# Designing a minibinder for a Nif11 domain-containing protein

The target is a Nif11 domain-containing protein from Candidatus Nomurabacteria.

Target sequence: MSIWEQIRRPSFGKPDRLSENSPIFQKYFLIMLRRTILEKKFPFYESYQRHSVEQAMKAGPEDDIEPLIAEVAEYEKKLKNKKSAELIKFAKEEGLELTDEEIQAAKNDAKDVLIHDPEL

Starting binder sequence: VKSPPPSRKARRVLMRMLEAADRGDERELRRIFERGQRDFRDSPRDSASLRYVYRLILRLYFPQ

A model of the two together, with the target as the first chain:
């Protein structure tokens, strides 16, 4: 049975996977919130891997992009193990306050993942 | 002050390594790198640049 067939069928006694109270929804909502915060903090974050390699290619081997890589990794650690309310508060404290539109976009992106992934 | 960039020939090899990484093709990435190490053995700067960029690509695209 495809995931699209599972999504369309009412499941008596089962929680709606797309409900904001659903554990699977909360998982992907947190992933999307962390991504949104990282993109606000680091404008190049969407293409971080390619950006880092391109910088290394411009500089000789003596020029070090390691501080950039370390900075991104350290910020990712700060976001780890935070729930959605904690992430929203943290972003505000960091000067990266999330708008209601950005929060709703993160929720919509999480729903899109669940809709389009047949193994969830 | 910035270090001089790698040679034009070396940069073409670096771009081919990056293109293989973008495809997820670690085997092709390694093949390009190993050939580049032989081709640039007489250029310490270019050889070092290839090694650094290769290791960086492995760290970011193919973490263990």

All structures and binding effects here are predicted by computer, not measured in a laboratory.

## 1. L56A

Does the L56A variant hold on to the target more tightly? Seemingly not; its predicted grip is looser than that of the reference, the best design so far, which here is the starting binder.

L56, in the binder's third helix, rests against target V53, while the variant has no reliably placed complex. Alanine is probably too short to fill this hydrophobic spot. The mutation is dropped.

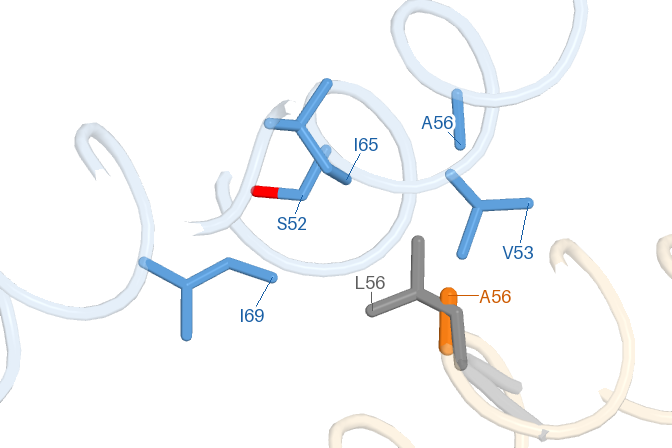
L56A near target V53, A56 and I65, with the old side chain gray, the new one orange and target residues blue. Each close-up shows one of several predicted models, with close polar atoms joined by dashes; some don't hold up in repeat predictions, and the text doesn't count them.

## 2. L56Y and R59Y

Do L56Y and R59Y hurt binding? Yes, they are predicted to hurt it.

These third-helix mutations replace the leucine against target V53 and the arginine that forms a salt bridge with target E66. No dependable binding arrangement emerges. Tyrosine may crowd the first site and lacks the charge for the second, but the effects cannot be separated. Neither is kept.

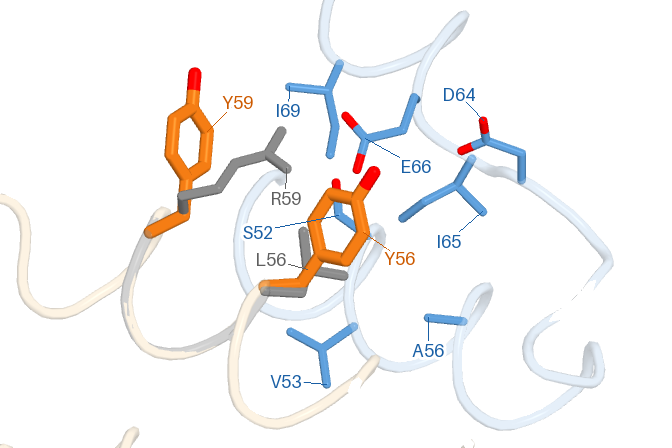
L56Y and R59Y, laid onto the reference pose, near target V53, I65 and E66.

## 3. R59S

Is binding diminished in the R59S variant? Yes, the predicted binding is diminished.

Serine has neither the reach nor the charge to reproduce binder R59's salt bridge with target E66, and the binder's placement becomes uncertain. A long, positive side chain seems useful here, and arginine stays.

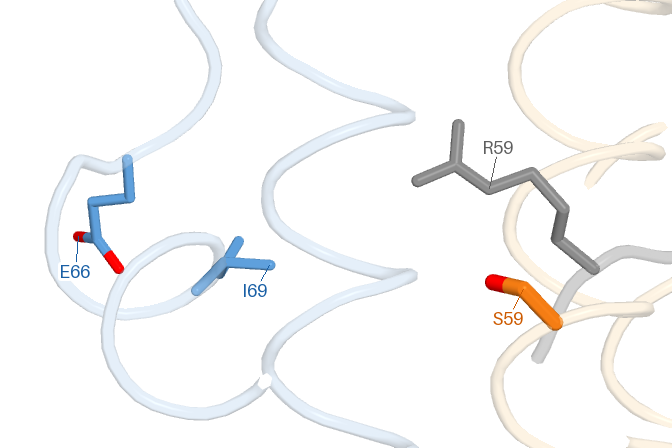
R59S beside target E66 and I69.

## 4. D22E and Y52N

Does the variant with D22E and Y52N hold on more tightly? Seemingly not; its modelled grip stays similar.

In the binder's first helix, E22 preserves the salt bridge to target R50 and also packs against it. In the third helix, Y52 lies against target A56 and hydrogen-bonds to target E66, whereas N52 bonds to the backbone of target P61. Binder R59 loses its salt bridge, and binder L18 replaces binder V53 against target M57. Gains and losses may cancel, and the reference is unchanged.

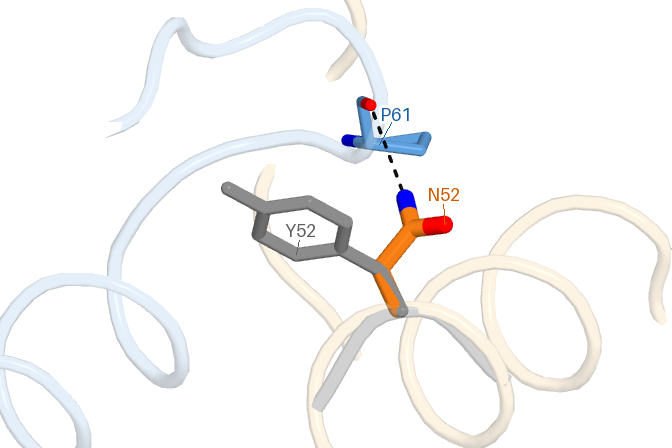
Y52N beside target P61, with the old binder laid onto the new pose.

## 5. P4L and D22E

Do P4L and D22E hurt binding? No, they are predicted to help.

Position 4, in the binder's opening loop, makes no lasting target contact as either proline or leucine. Binder E22 retains the salt bridge with target R50, and binder L18 again takes over from binder V53 against target M57. Glutamate's extra length may let the helix settle differently, but the contacts do not clearly explain the gain or assign it to either mutation. Both enter the new reference.

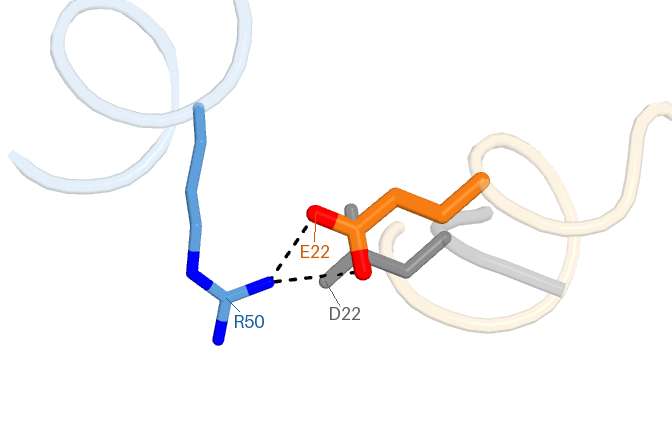
D22E beside target R50.

## 6. V1Q, F33Y and Y52K

Is binding diminished by V1Q, F33Y and Y52K together? Yes, it is computed to be weaker.

In the reference, binder Y52 lies against target A56, P61 and I65 and hydrogen-bonds to target E66. K52 keeps the P61 contact and bonds to the backbone of target G60 and D63. At the binder's tip, V1 grazes target E62 while Q1 finds no steady partner, and second-helix position 33 has none before or after. Binder S3 and A48 gain contacts with the target loop. Losing the ring's packing may outweigh these gains, though no mutation is tested alone here. The reference stands.

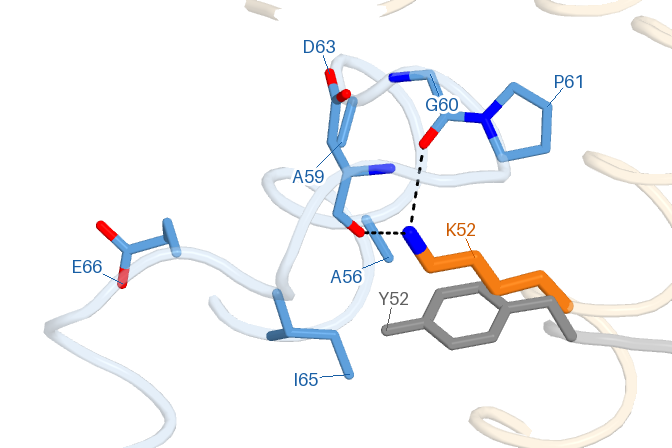
Y52K among target A56, G60, P61, D63, I65 and E66.

## 7. E22R and L56M

Do E22R and L56M give a tighter hold? Seemingly not; the predicted grip loosens greatly.

E22R puts a positive charge where the binder pairs with target R50, plausibly turning attraction into repulsion. L56M substitutes a more flexible chain for the leucine against target V53 and I65. With no trustworthy model of the complex, either could be responsible. Both are discarded.

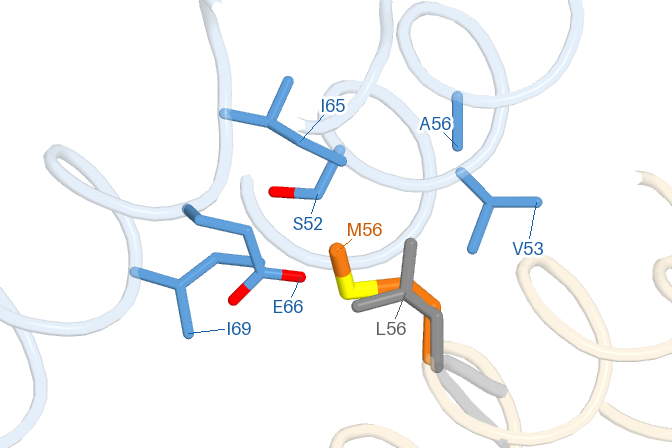
L56M, laid onto the reference pose, near target V53, A56 and I65.

## 8. S3A, P5R and Y52Q

Do S3A, P5R and Y52Q hurt binding? Yes, the predictions say they hurt it badly.

Binder S3 and P5 only brush the target stretch from K58 to P61, while binder Y52 packs against target A56, P61 and I65. The variant cannot be placed with confidence. Losing the ring may contribute, but design 4 tolerates that loss, so removing a hydroxyl and a rigid proline from the opening loop may matter too. None is retained.

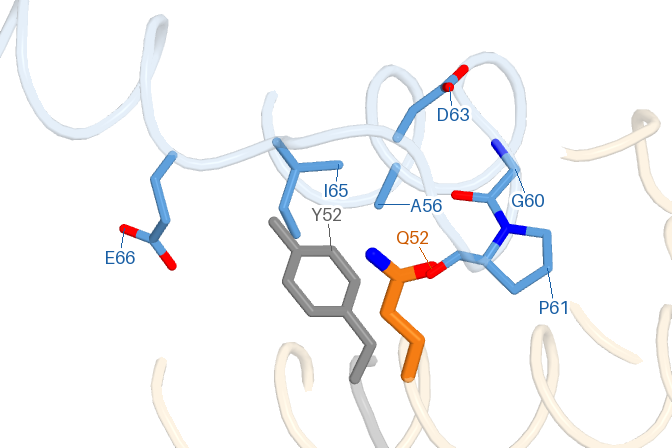
Y52Q near target A56, P61, I65 and E66.

## 9. Y52K

Is binding diminished by Y52K alone? Yes, the modelled binding is diminished.

The binder gives up the tyrosine that packs on target A56, P61 and I65 and bonds to target E66, and no reliable arrangement results. In this background, a flexible lysine apparently cannot stand in for the broad ring. The reference keeps Y52.

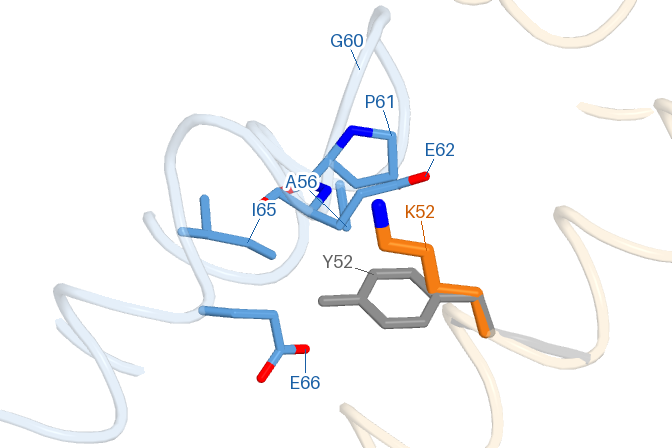
Y52K, laid onto the reference pose, near target A56, P61, I65 and E66.

## 10. E26D, E28R and Y52K

Does the variant with E26D, E28R and Y52K hold on more tightly? Seemingly yes; its predicted grip improves.

The binder shifts, engaging its second helix, where E26 and E28 had no steady partners. D26 forms a salt bridge with target K27 and both hydrogen-bonds to and packs against target Y28. R28 grazes target H116 and D117. K52 trades tyrosine's wider packing for a hold on target P61 and the backbone of G60 and D63. Binder E22 adds a backbone hydrogen bond to target R35, and binder D25 meets target V113, though close to the like-charged target D117.

Since Y52K alone is unfavorable, the gain probably depends on one or both second-helix mutations. All three pass into the new reference.

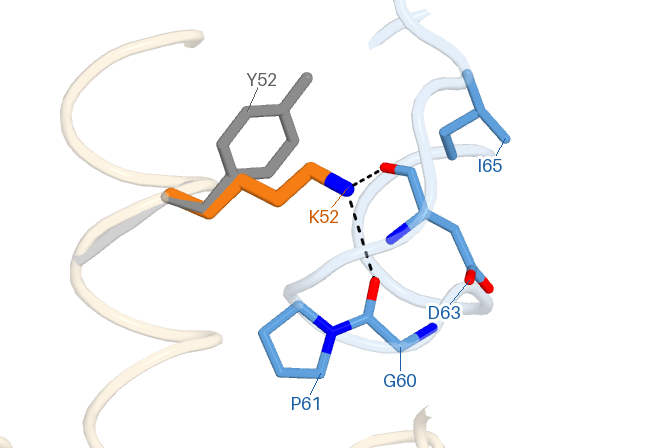
Y52K near target G60, P61, D63 and I65, with the old binder laid onto the new pose.

## 11. L56I

Does L56I hurt binding? Yes, it is predicted to hurt severely.

Binder L56 packs against target V53, but I56 only skims it and nearby residues. Binder S3 gains packing on target P61 and E62, yet the binder loses its links from E22, D25 and D26 to target R35, V113 and K27. Isoleucine matches leucine in size but branches closer to the backbone, so shape seems to matter, with effects reaching across the interface. Leucine stays.

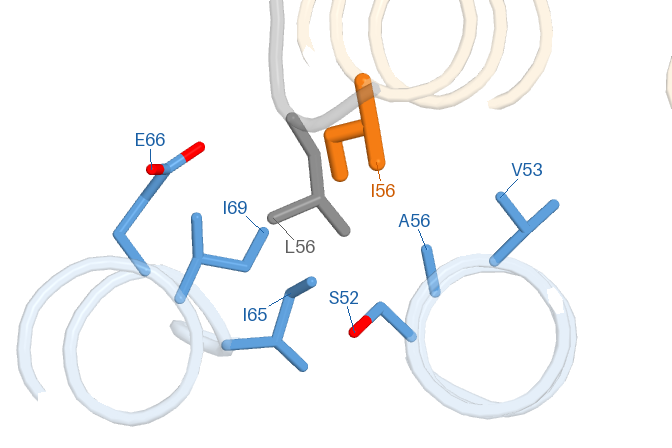
L56I among target V53, A56, I65, E66 and I69.

## 12. L4E, M15Q and V53S

Is binding diminished by L4E, M15Q and V53S? Yes, sharply so in the predictions.

Binder M15, in the first helix, and binder V53, in the third, both press on target M57, with the valine also meeting target A56. Binder L4 lightly touches target G60 and P61. The variant has no convincing bound position. Polar replacements probably suit this hydrophobic patch poorly, though their separate costs are unknown. All are dropped.

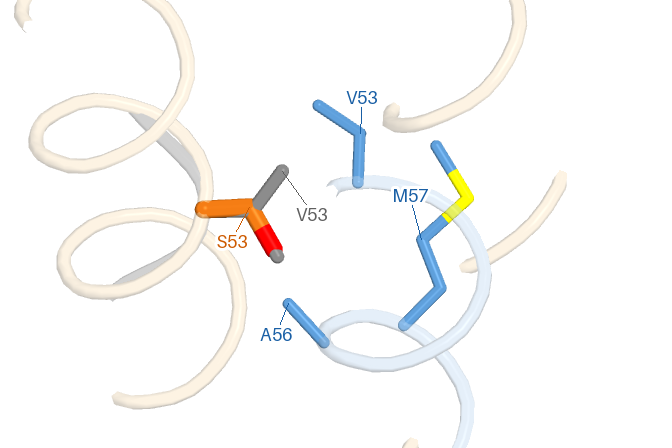
Binder mutation V53S facing target V53, A56 and M57.

## 13. D26L, S49D and L60Q

Do D26L, S49D and L60Q give a tighter hold? Seemingly not; the computed grip is far looser.

D26L removes the binder's charged partner for target K27 and Y28. In the third helix, S49D adds charge near target A59 and P61, and L60Q puts a polar group where leucine nestles against target Y48 and L68. The bound arrangement is left unresolved. Each is a plausible chemical mismatch, and none is carried forward.

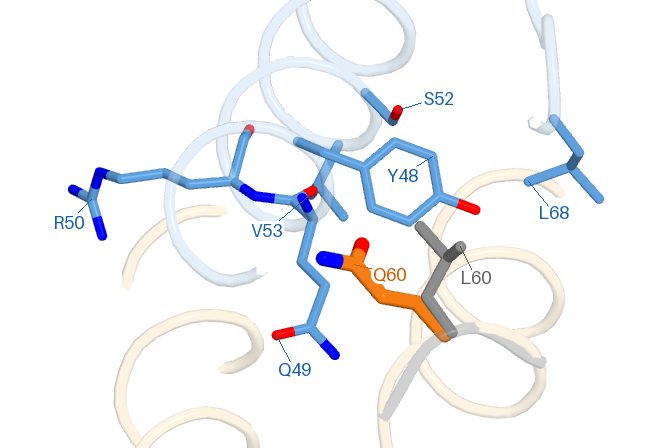
L60Q, laid onto the reference pose, near target Y48, Q49 and L68.

## 14. L18F

Does L18F hurt binding? Yes, the predicted damage is large.

L18, in the binder's first helix, fits against target R50, V53 and M57. With phenylalanine, no credible complex is found. The ring is still hydrophobic, so its bulk and rigidity are the likely problem. The reference retains leucine.

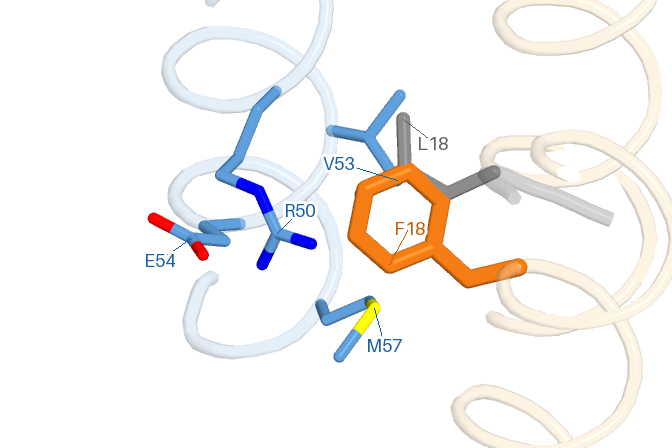
L18F among target R50, V53, E54 and M57.

## 15. M15K, R23Q and D25V

Is binding diminished by M15K, R23Q and D25V? Yes, it is expected to be much weaker.

M15K brings charge to the binder's contact with target M57. R23Q alters a first-helix residue that brushes target M32, R35 and V113. D25V, in the following loop, removes an acid lying against target V113 and near target D117. Despite removing that like-charge pairing, the variant has no well-defined placement. As in design 12, losing M15 is a suspect, but it is not isolated. The reference is unchanged.

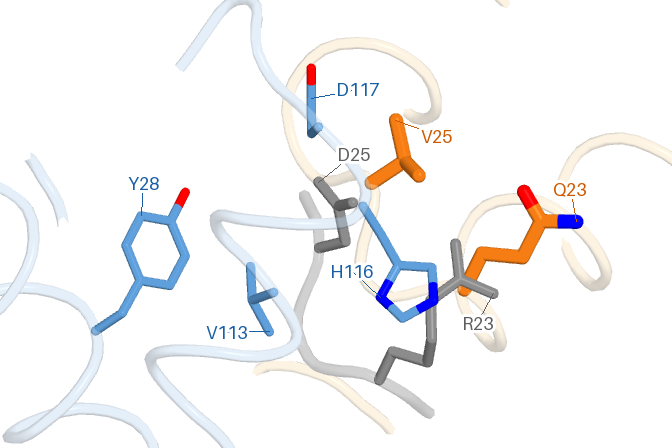
D25V and R23Q near target Y28, V113, H116 and D117.

## 16. V1Q

Does the V1Q variant hold on more tightly? Seemingly yes; its predicted grip is far stronger.

At the binder's tip, V1 has no steady partner, and Q1 only grazes target D63. Binder L56 gains packing against target I65 and L68, while binder L18 leaves target M57 and binder K52 loses its bond to target G60. A polar tip may suit the acidic target loop, but so faint a contact does not explain so large a gain. V1Q also appears in the unfavorable design 6, so its benefit may depend on the background. It is kept.

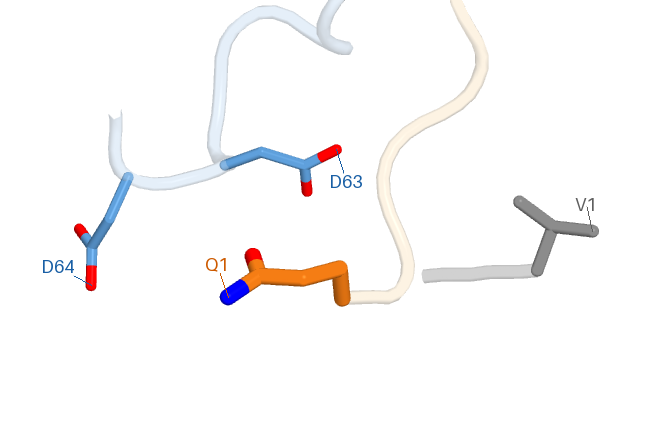
V1Q near target D63 and D64, with the old binder laid onto the new pose.

## The final design

Design 16 is the best overall, with a confidently modelled interface and far better predicted binding than the start. It carries V1Q, P4L, D22E, E26D, E28R and Y52K.

Final binder sequence: QKSLPPSRKARRVLMRMLEAAERGDDRRLRRIFERGQRDFRDSPRDSASLRKVYRLILRLYFPQ

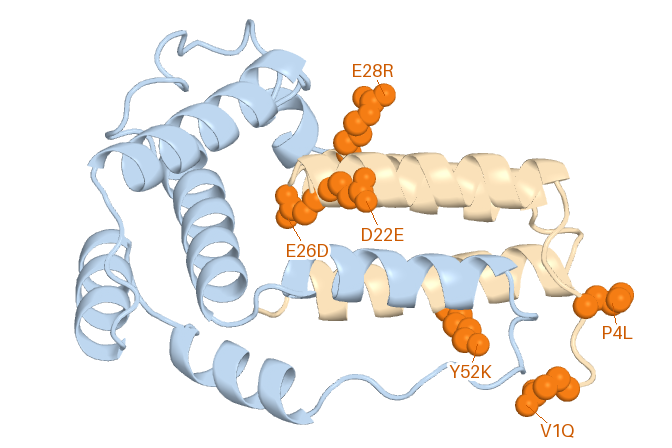
The final complex, with the target pale blue, the binder pale orange and side chains that differ from the start as orange spheres.

## What this target wants from a binder

The predictions favor a closely fitted hydrophobic center. Binder L14, M15 and V53 cover target M57; binder L18, L56 and I57 meet target V53; and binder L56 and L60 reach target L68. The clearest preferences are for leucine at binder positions 18 and 56, where other hydrophobic shapes tested alone fare worse.

Around this center, the favored design places acids at binder positions 22 and 26, opposite target R50 and K27, and binder R31 opposite target D117 and E119. It has glutamine at position 1 and keeps R59, which ends up against target L68. At binder position 52, tyrosine is preferred to lysine as a lone swap; lysine, which bonds to the target loop's backbone, features in a gain only alongside E26D and E28R.

The predictions argue against shrinking, enlarging or rebranching the central leucines and against cutting R59 down to serine. Less directly, since these mutations come in groups, they discourage polar or charged residues at binder positions 15, 53 and 60, a positive charge facing target R50, and loss of the acid facing target K27.